# Mutations in a minibinder against a Methylobacterium 4-fold beta flower domain-containing protein

The target was a 4-fold beta flower domain-containing protein from Methylobacterium.

Target sequence: MIELFDREGREAAFCRDGHSVYLWDGTPAAYIDGDAVYAYSGRLIGWTRDGWISDEAGGRLLFEFDAVGGPEKPRRQTKTTAGPRGTKPAKGTPEPVSPRPAPSRAWSDRSFAELV

Starting binder sequence: SLKERFEAFLRRFFRENGLNLSDEYIERMAEQLDLVENDEEYRFFGEHLERAIKRLVGAEKMNKSAEEFKRLYERFLQ

The two are predicted to dock like this:
Amino acid sequence: MIELFDREGREAAFCRDGHSVYLWDGTPAAYIDGDAVYAYSGRLIGWTRDGWISDEAGGRLLFEFDAVGGPEKPRRQTKTTAGPRGTKPAKGTPEPVSPRPAPSRAWSDRSFAELV
Amino acid sequence: SLKERFEAFLRRFFRENGLNLSDEYIERMAEQLDLVENDEEYRFFGEHLERAIKRLVGAEKMNKSAEEFKRLYERFLQ
């Protein structure tokens, strides 16, 4: 299981298969197609890069433990048990991808949960 | 335990291939593996770990060892 942490170092999401992203409570949240991250509605959330999930502006949302090239990673605080995976909804028609943003060392002003 | 066996596997692989990754990284990867539930997830984890190692140490070092990593990882899972 790949764990994804937020800017406060909390466990925010997980991925077990490389393309299905769940919120930590097990709620289906997003899917990954290539480097693009989509809400199940088909709306483009942003991009994966070097262990980060970023929004469309390049603001960082979540990181893997071994992520590089972003803002300073907070210390991981508390390990908890991820919730049971819910049933994934059908994928909506994906939006056309926007151009990838330039690399950023800034956190997003939004949370991942707000964007899914 | 699976976690301890995987830590030993990674330390052996890194030693034999001249790779130097932190104890914290190795322990974290072993924790993540311990949560894997089926063969598809084990396969994805191996592929993801290979990509992560290339990210941390550069693809040049890992390319020479990619076939060896895959072989040893598959054997470890048995």

All structures and effects on binding were predicted computationally, and none was measured in the laboratory.

## Trial 1: L35K and E41I

In the starting design, the first parent, binder L35 packed against target M1 and made a backbone hydrogen bond to R16, while binder E41 formed salt bridges with target R16 and R85. With L35K and E41I in place, predicted binding was much weaker than for the parent. The variant could not be placed reliably. Adding a positive charge and removing a negative one near two arginines was probably unfavorable.

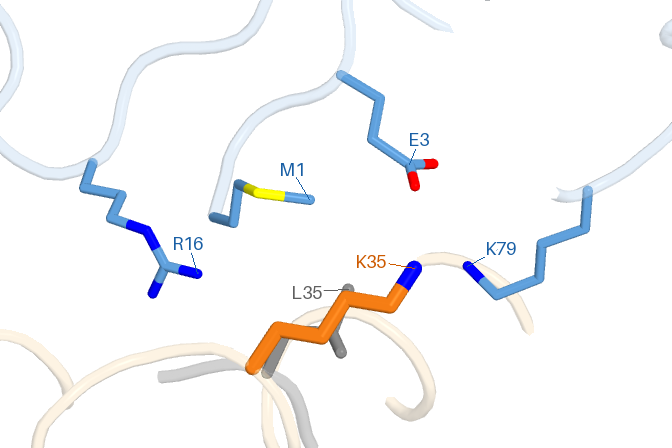
L35K laid onto the parent's pose near target M1, E3, R16 and K79, with the old side chain gray, the new one orange and target residues blue. Throughout, dashed lines are the polar contacts of just the one model drawn; the text goes by what most predictions agree on, which may be fewer bonds.

## Trial 2: R28H and F44L

Binder R28 paired with target E3 and lay against F65, close to the like charges of R76 and K79. Binder F44 covered target I2, R16, D17 and G18. Together, R28H and F44L appeared to impair modelled binding. Histidine retained only F65 and leucine only D17, and the backbone hydrogen bond between binder Q32 and target M1 disappeared. Either mutation could have been responsible.

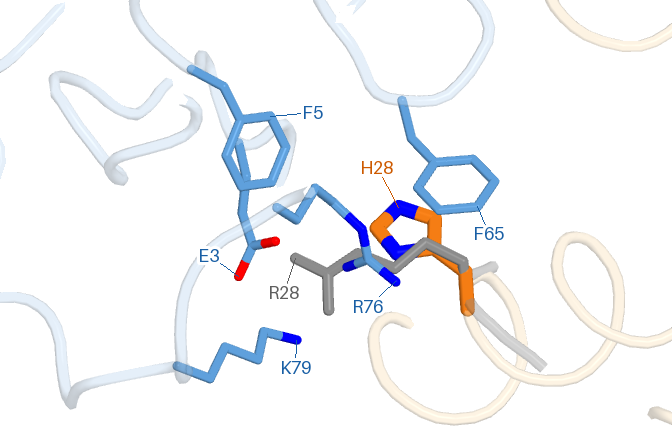
R28H with target E3, F5, F65, R76 and K79.

## Trial 3: R28D and E31W

Both mutations lay in the binder's second helix, where R28 contacted target E3 and F65, and binder E31 had no stable partner. Compared with the parent, the pair was predicted to reduce affinity. The aspartate formed salt bridges with target R76 and K79, and the tryptophan rested on K79. Repulsion between the aspartate and target E3 may have outweighed these gains.

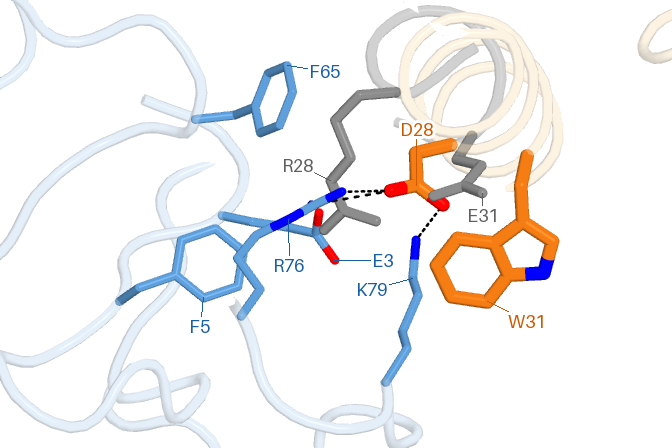
R28D and E31W with target E3, F5, F65, R76 and K79.

## Trial 4: R28Y

Here R28Y was examined alone, replacing the arginine that contacted target E3 and F65. Predicted binding was greatly enhanced, and the variant became the parent. Tyrosine hydrogen-bonded to E3 and still packed against F65. It probably suited this site of mixed charge by keeping both partners without placing a positive charge beside target R76 and K79.

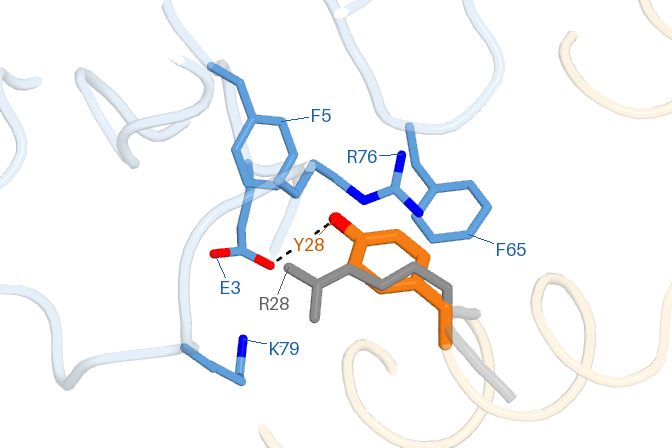
R28Y with target E3, F5, F65, R76 and K79.

## Trial 5: F44L

F44, in the binder's third helix, spanned target I2 on a strand and the loop from R16 to G18. F44L was evaluated alone, and the prediction was strongly unfavorable. Leucine reached only target D17, and hydrogen bonds from binder Y25 and Q32 were lost. The broad aromatic ring was probably needed to cover this surface.

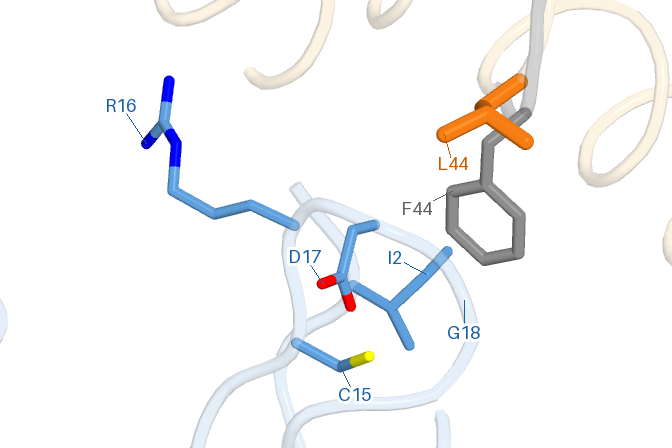
F44L with target I2, C15, R16, D17 and G18.

## Trial 6: F45Y and H48Q

Binder F45 grazed target M1, while binder H48 lay against target I2 and hydrogen-bonded to E64. With F45Y and H48Q in place, computed binding was weaker than for the parent. The tyrosine remained peripheral, and glutamine kept the I2 contact but not the bond to E64. That loss was a plausible cause, although neither mutation was tested alone.

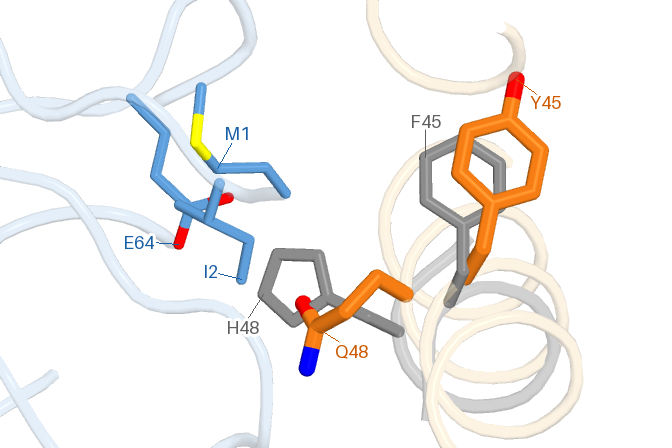
H48Q and F45Y with target M1, I2 and E64.

## Trial 7: E41D and L56E

Binder E41 bridged target R16 and R85, and binder L56 rested on target D66. E41D with L56E appeared to impair predicted binding severely. The shorter aspartate paired only with R16, the new glutamate made no lasting contact, and binder E37 lost its salt bridge to target R85. Reduced reach at one site and an acid near D66 at the other may both have contributed.

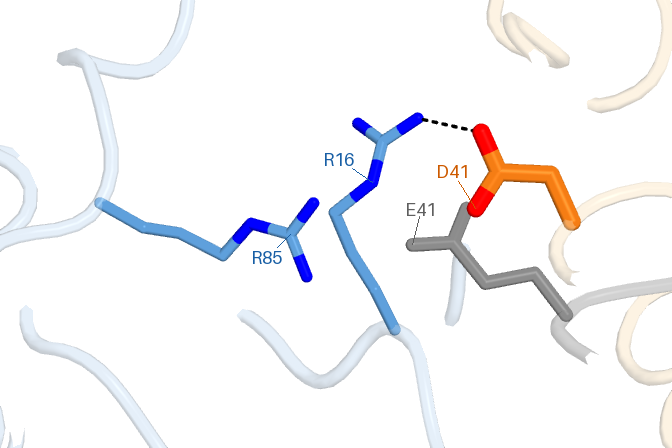
E41D with target R16 and R85.

## Trial 8: E24Q and D34V

In the binder's second helix, E24 touched target F65 and paired with R76, whereas binder D34 had no consistent contact. E24Q and D34V were together predicted to enhance affinity over the parent, and both were carried forward. Glutamine kept the F65 contact without the salt bridge, and valine stayed off the target. The contacts did not explain the gain.

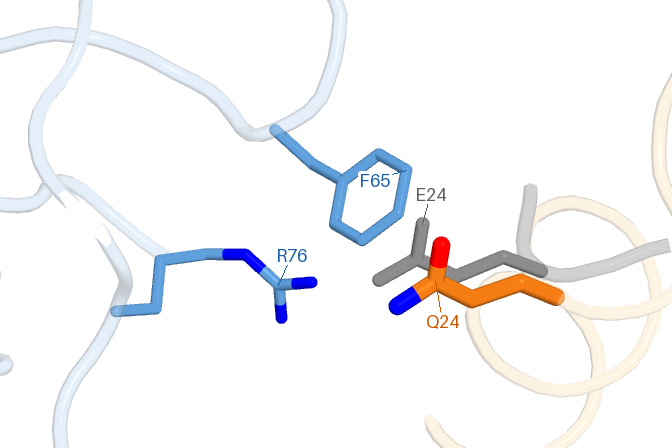
E24Q with target F65 and R76.

## Trial 9: E37W and H48V

This trial examined E37W, at a binder loop residue paired with target R16 and R85, and H48V, at the histidine contacting target I2 and E64. Expected binding was greatly diminished, and no dependable model of the complex emerged. Neither hydrophobic replacement could supply the original polar interactions, so two anchoring points were probably lost at once.

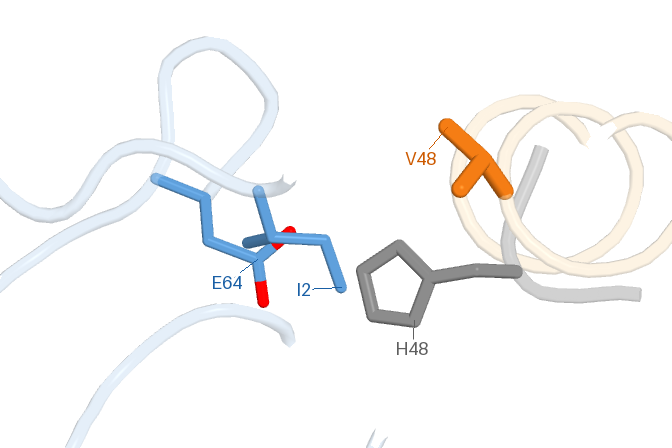
H48V with target I2 and E64.

## Trial 10: E31W

Binder E31 only brushed target K79. E31W was assessed alone, and its computed effect was strongly unfavorable. Tryptophan packed against K79, but the hydrogen bond from binder Y28 moved from the side chain of target E3 to its backbone, and binder Q32 lost its backbone bond to target M1. The bulky ring may have displaced its neighbors.

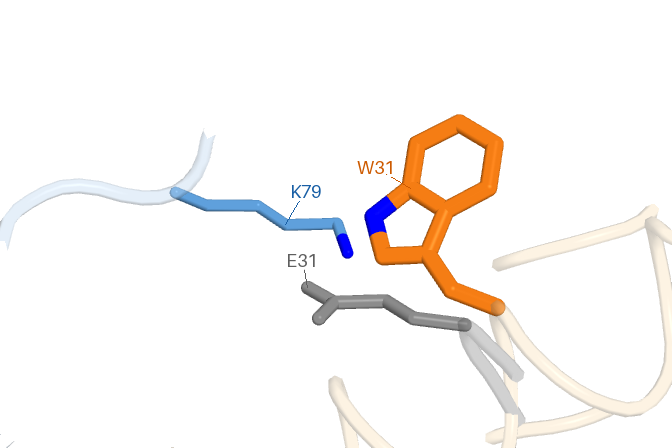
E31W with target K79.

## Trial 11: L56V

L56, in the binder's third helix, lay against target D66. With L56V in place, modelled binding was far weaker than for the parent. Valine scarcely reached D66, and the hydrogen bonds of binder Y28 and Q32 changed as they had with E31W. Valine is shorter than leucine and less suited to helices, and either property could have altered how the binder sat.

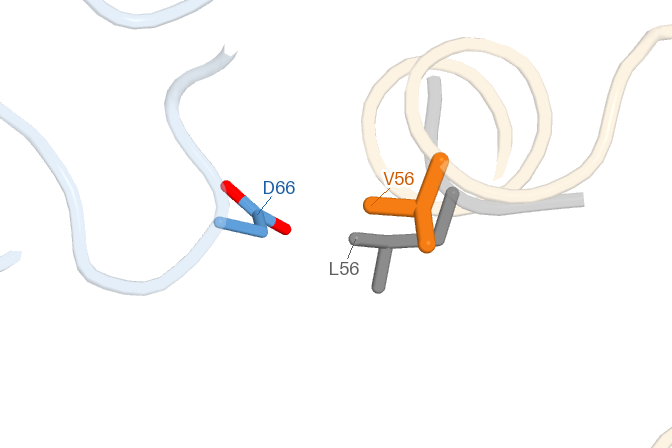
L56V with target D66.

## Trial 12: E37P and F45V

Binder E37 formed salt bridges with target R16 and R85, while binder F45 lightly touched target M1 and I2. E37P with F45V appeared to weaken predicted binding sharply. The bound arrangement was too uncertain to interpret. Proline removed the charge and may have distorted the loop, while the smaller valine may have loosened the binder's own packing.

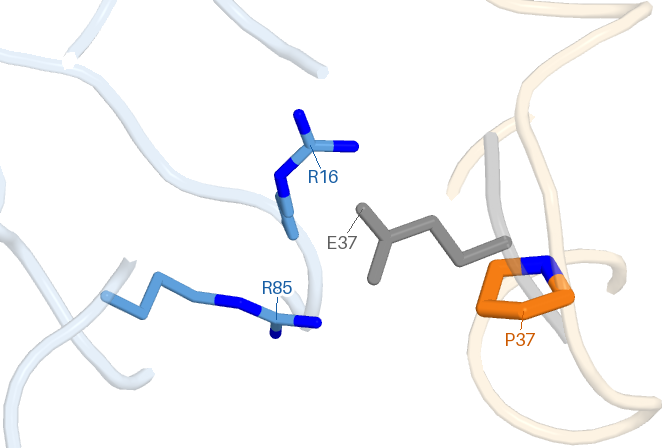
E37P with target R16 and R85.

## Trial 13: N20P and M29Q

Neither N20, in a binder loop, nor M29, in the second helix, contacted the target consistently. Compared with the parent, N20P and M29Q were predicted to increase affinity, and this variant became the parent. Proline stayed off the interface and glutamine just reached target D66. Binder R55 gained a hydrogen bond to the backbone of target D66 but lost its salt bridge to E64, and binder E41 lost its bridge to target R16. These exchanges gave no clear explanation, although proline may have stiffened the loop.

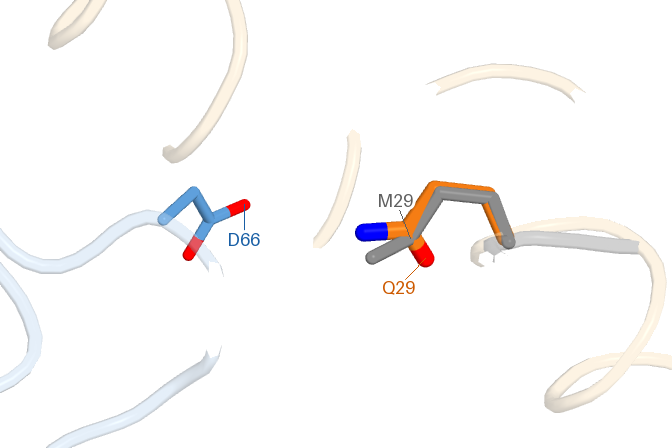
M29Q with target D66.

## Trial 14: Y25F and G46F

Here Y25F and G46F were examined. Binder Y25 packed against target F65 and D66 and hydrogen-bonded to the latter, while binder G46 had no regular partner. Computed binding was diminished. F25 retained only target F65, binder F46 gained no contact, and binder R55 and L56 each lost an interaction with target D66. The tyrosine hydroxyl may have helped hold that loop, although added bulk at position 46 could also have mattered.

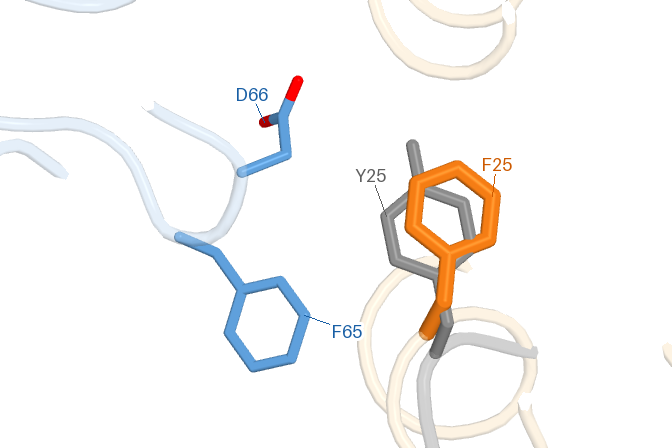
Y25F with target F65 and D66.

## Trial 15: Q24E and Y28K

Binder Q24 and Y28 both touched target F65, and the tyrosine also bonded to target E3. Q24E and Y28K were evaluated together, and the prediction was unfavorable. Both new residues kept the F65 contact. Lysine formed a salt bridge with E3 but sat near target K79, probably restoring some of the repulsion inferred for arginine.

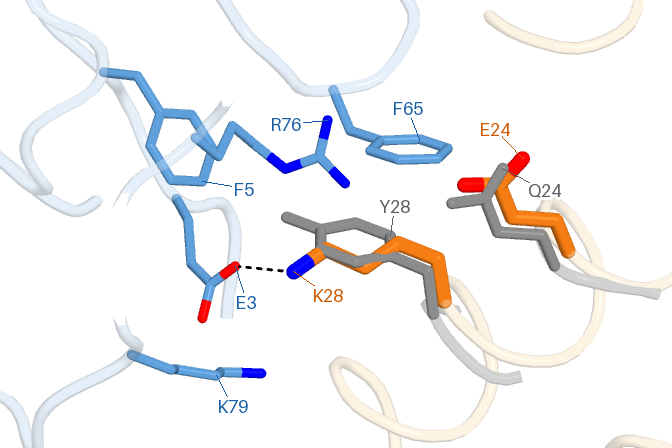
Y28K and Q24E with target E3, F5, F65, R76 and K79.

## Trial 16: E40I

E40, in the binder's third helix, made only glancing contact with target H19. With E40I in place, predicted binding was much weaker than for the parent. Isoleucine found no stable partner, and target D66 lost its backbone bond with binder R55 and its packing with binder L56. The local contacts did not account for so large an effect.

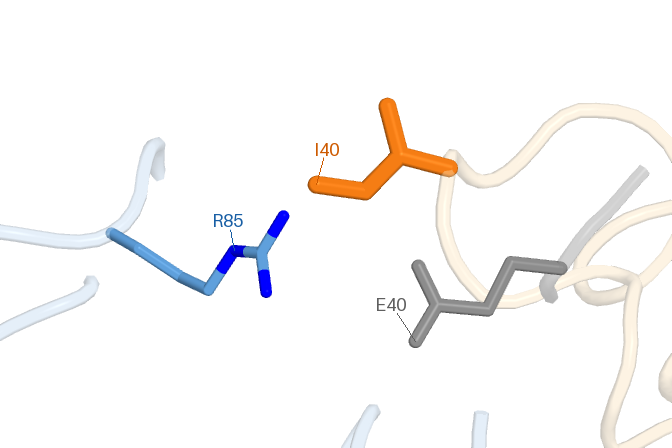
E40I near target R85, with the parent laid onto the variant's pose.

## Trial 17: Y28D

Binder Y28 hydrogen-bonded to target E3 and leaned on F65. Y28D appeared to impair modelled binding greatly. Aspartate again paired with target R76 and K79, but it lay near the like charge of E3 and gave up F65, while binder Y25 lost hold of target D66. The new salt bridges were apparently no substitute for the tyrosine's packing and hydrogen bond.

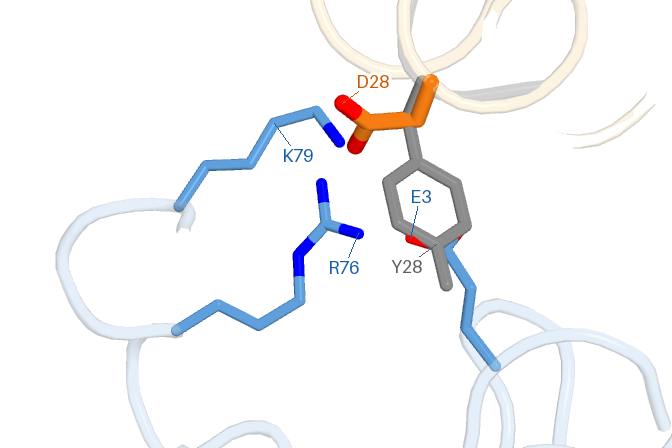
Y28D with target E3, R76 and K79, the parent laid onto the variant's pose.

## Trial 18: H48S and L56P

Binder H48 engaged target I2 and E64, and binder L56 contacted target D66. Relative to the parent, H48S with L56P was predicted to reduce affinity. Serine hardly reached either partner, and proline lost the D66 contact. Serine was probably too short, and proline may also have disturbed the third helix.

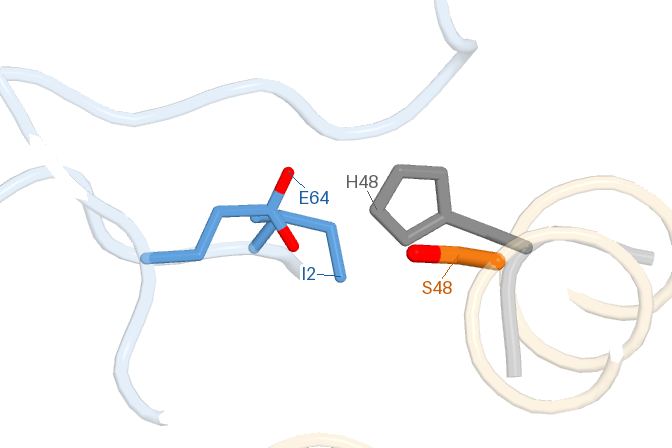
H48S with target I2 and E64.

## The final design

The best design came from trial 13 and carried N20P, E24Q, R28Y, M29Q and D34V. It was predicted to bind far more strongly than the starting design, and its interface was modelled with confidence.

Final binder sequence: SLKERFEAFLRRFFRENGLPLSDQYIEYQAEQLVLVENDEEYRFFGEHLERAIKRLVGAEKMNKSAEEFKRLYERFLQ

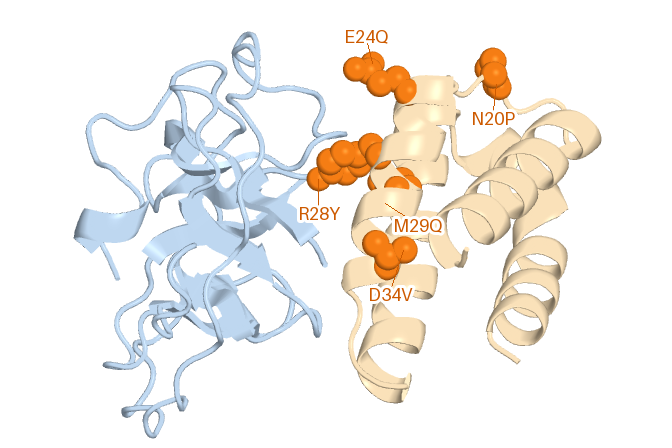
The final complex, with the target pale blue, the binder pale orange and side chains that differ from the start as orange spheres.

## What the predictions favored

On the binder's second helix, the predictions favored a neutral aromatic hydrogen-bond donor at position 28, where tyrosine engaged target E3 and F65. Designs with either charge there fared worse, probably because target E3 lay close to R76 and K79. Binder Y25 played a similar role at target F65 and D66, while binder Q32 and L35 held target M1.

In the following loop and third helix, the preferred designs kept glutamates at binder positions 37 and 41, facing target R16 and R85. They also kept phenylalanine at 44 across target I2 and R16 to G18, histidine at 48 against target I2 and E64, and arginine at 55 and leucine at 56 beside target D66. Single mutations supported binder Y28, F44 and L56 directly. The other preferences rested on paired mutations or, for Q32 and R55, on contacts alone.

The predictions disfavored smaller side chains at binder positions 44 and 56, and hydrophobic replacements for the peripheral E31 and E40. Extra salt bridges did not ensure stronger predicted binding, and many poorer variants lost the backbone hydrogen bond between binder Q32 and target M1, which suggested that new contacts should leave this pairing undisturbed.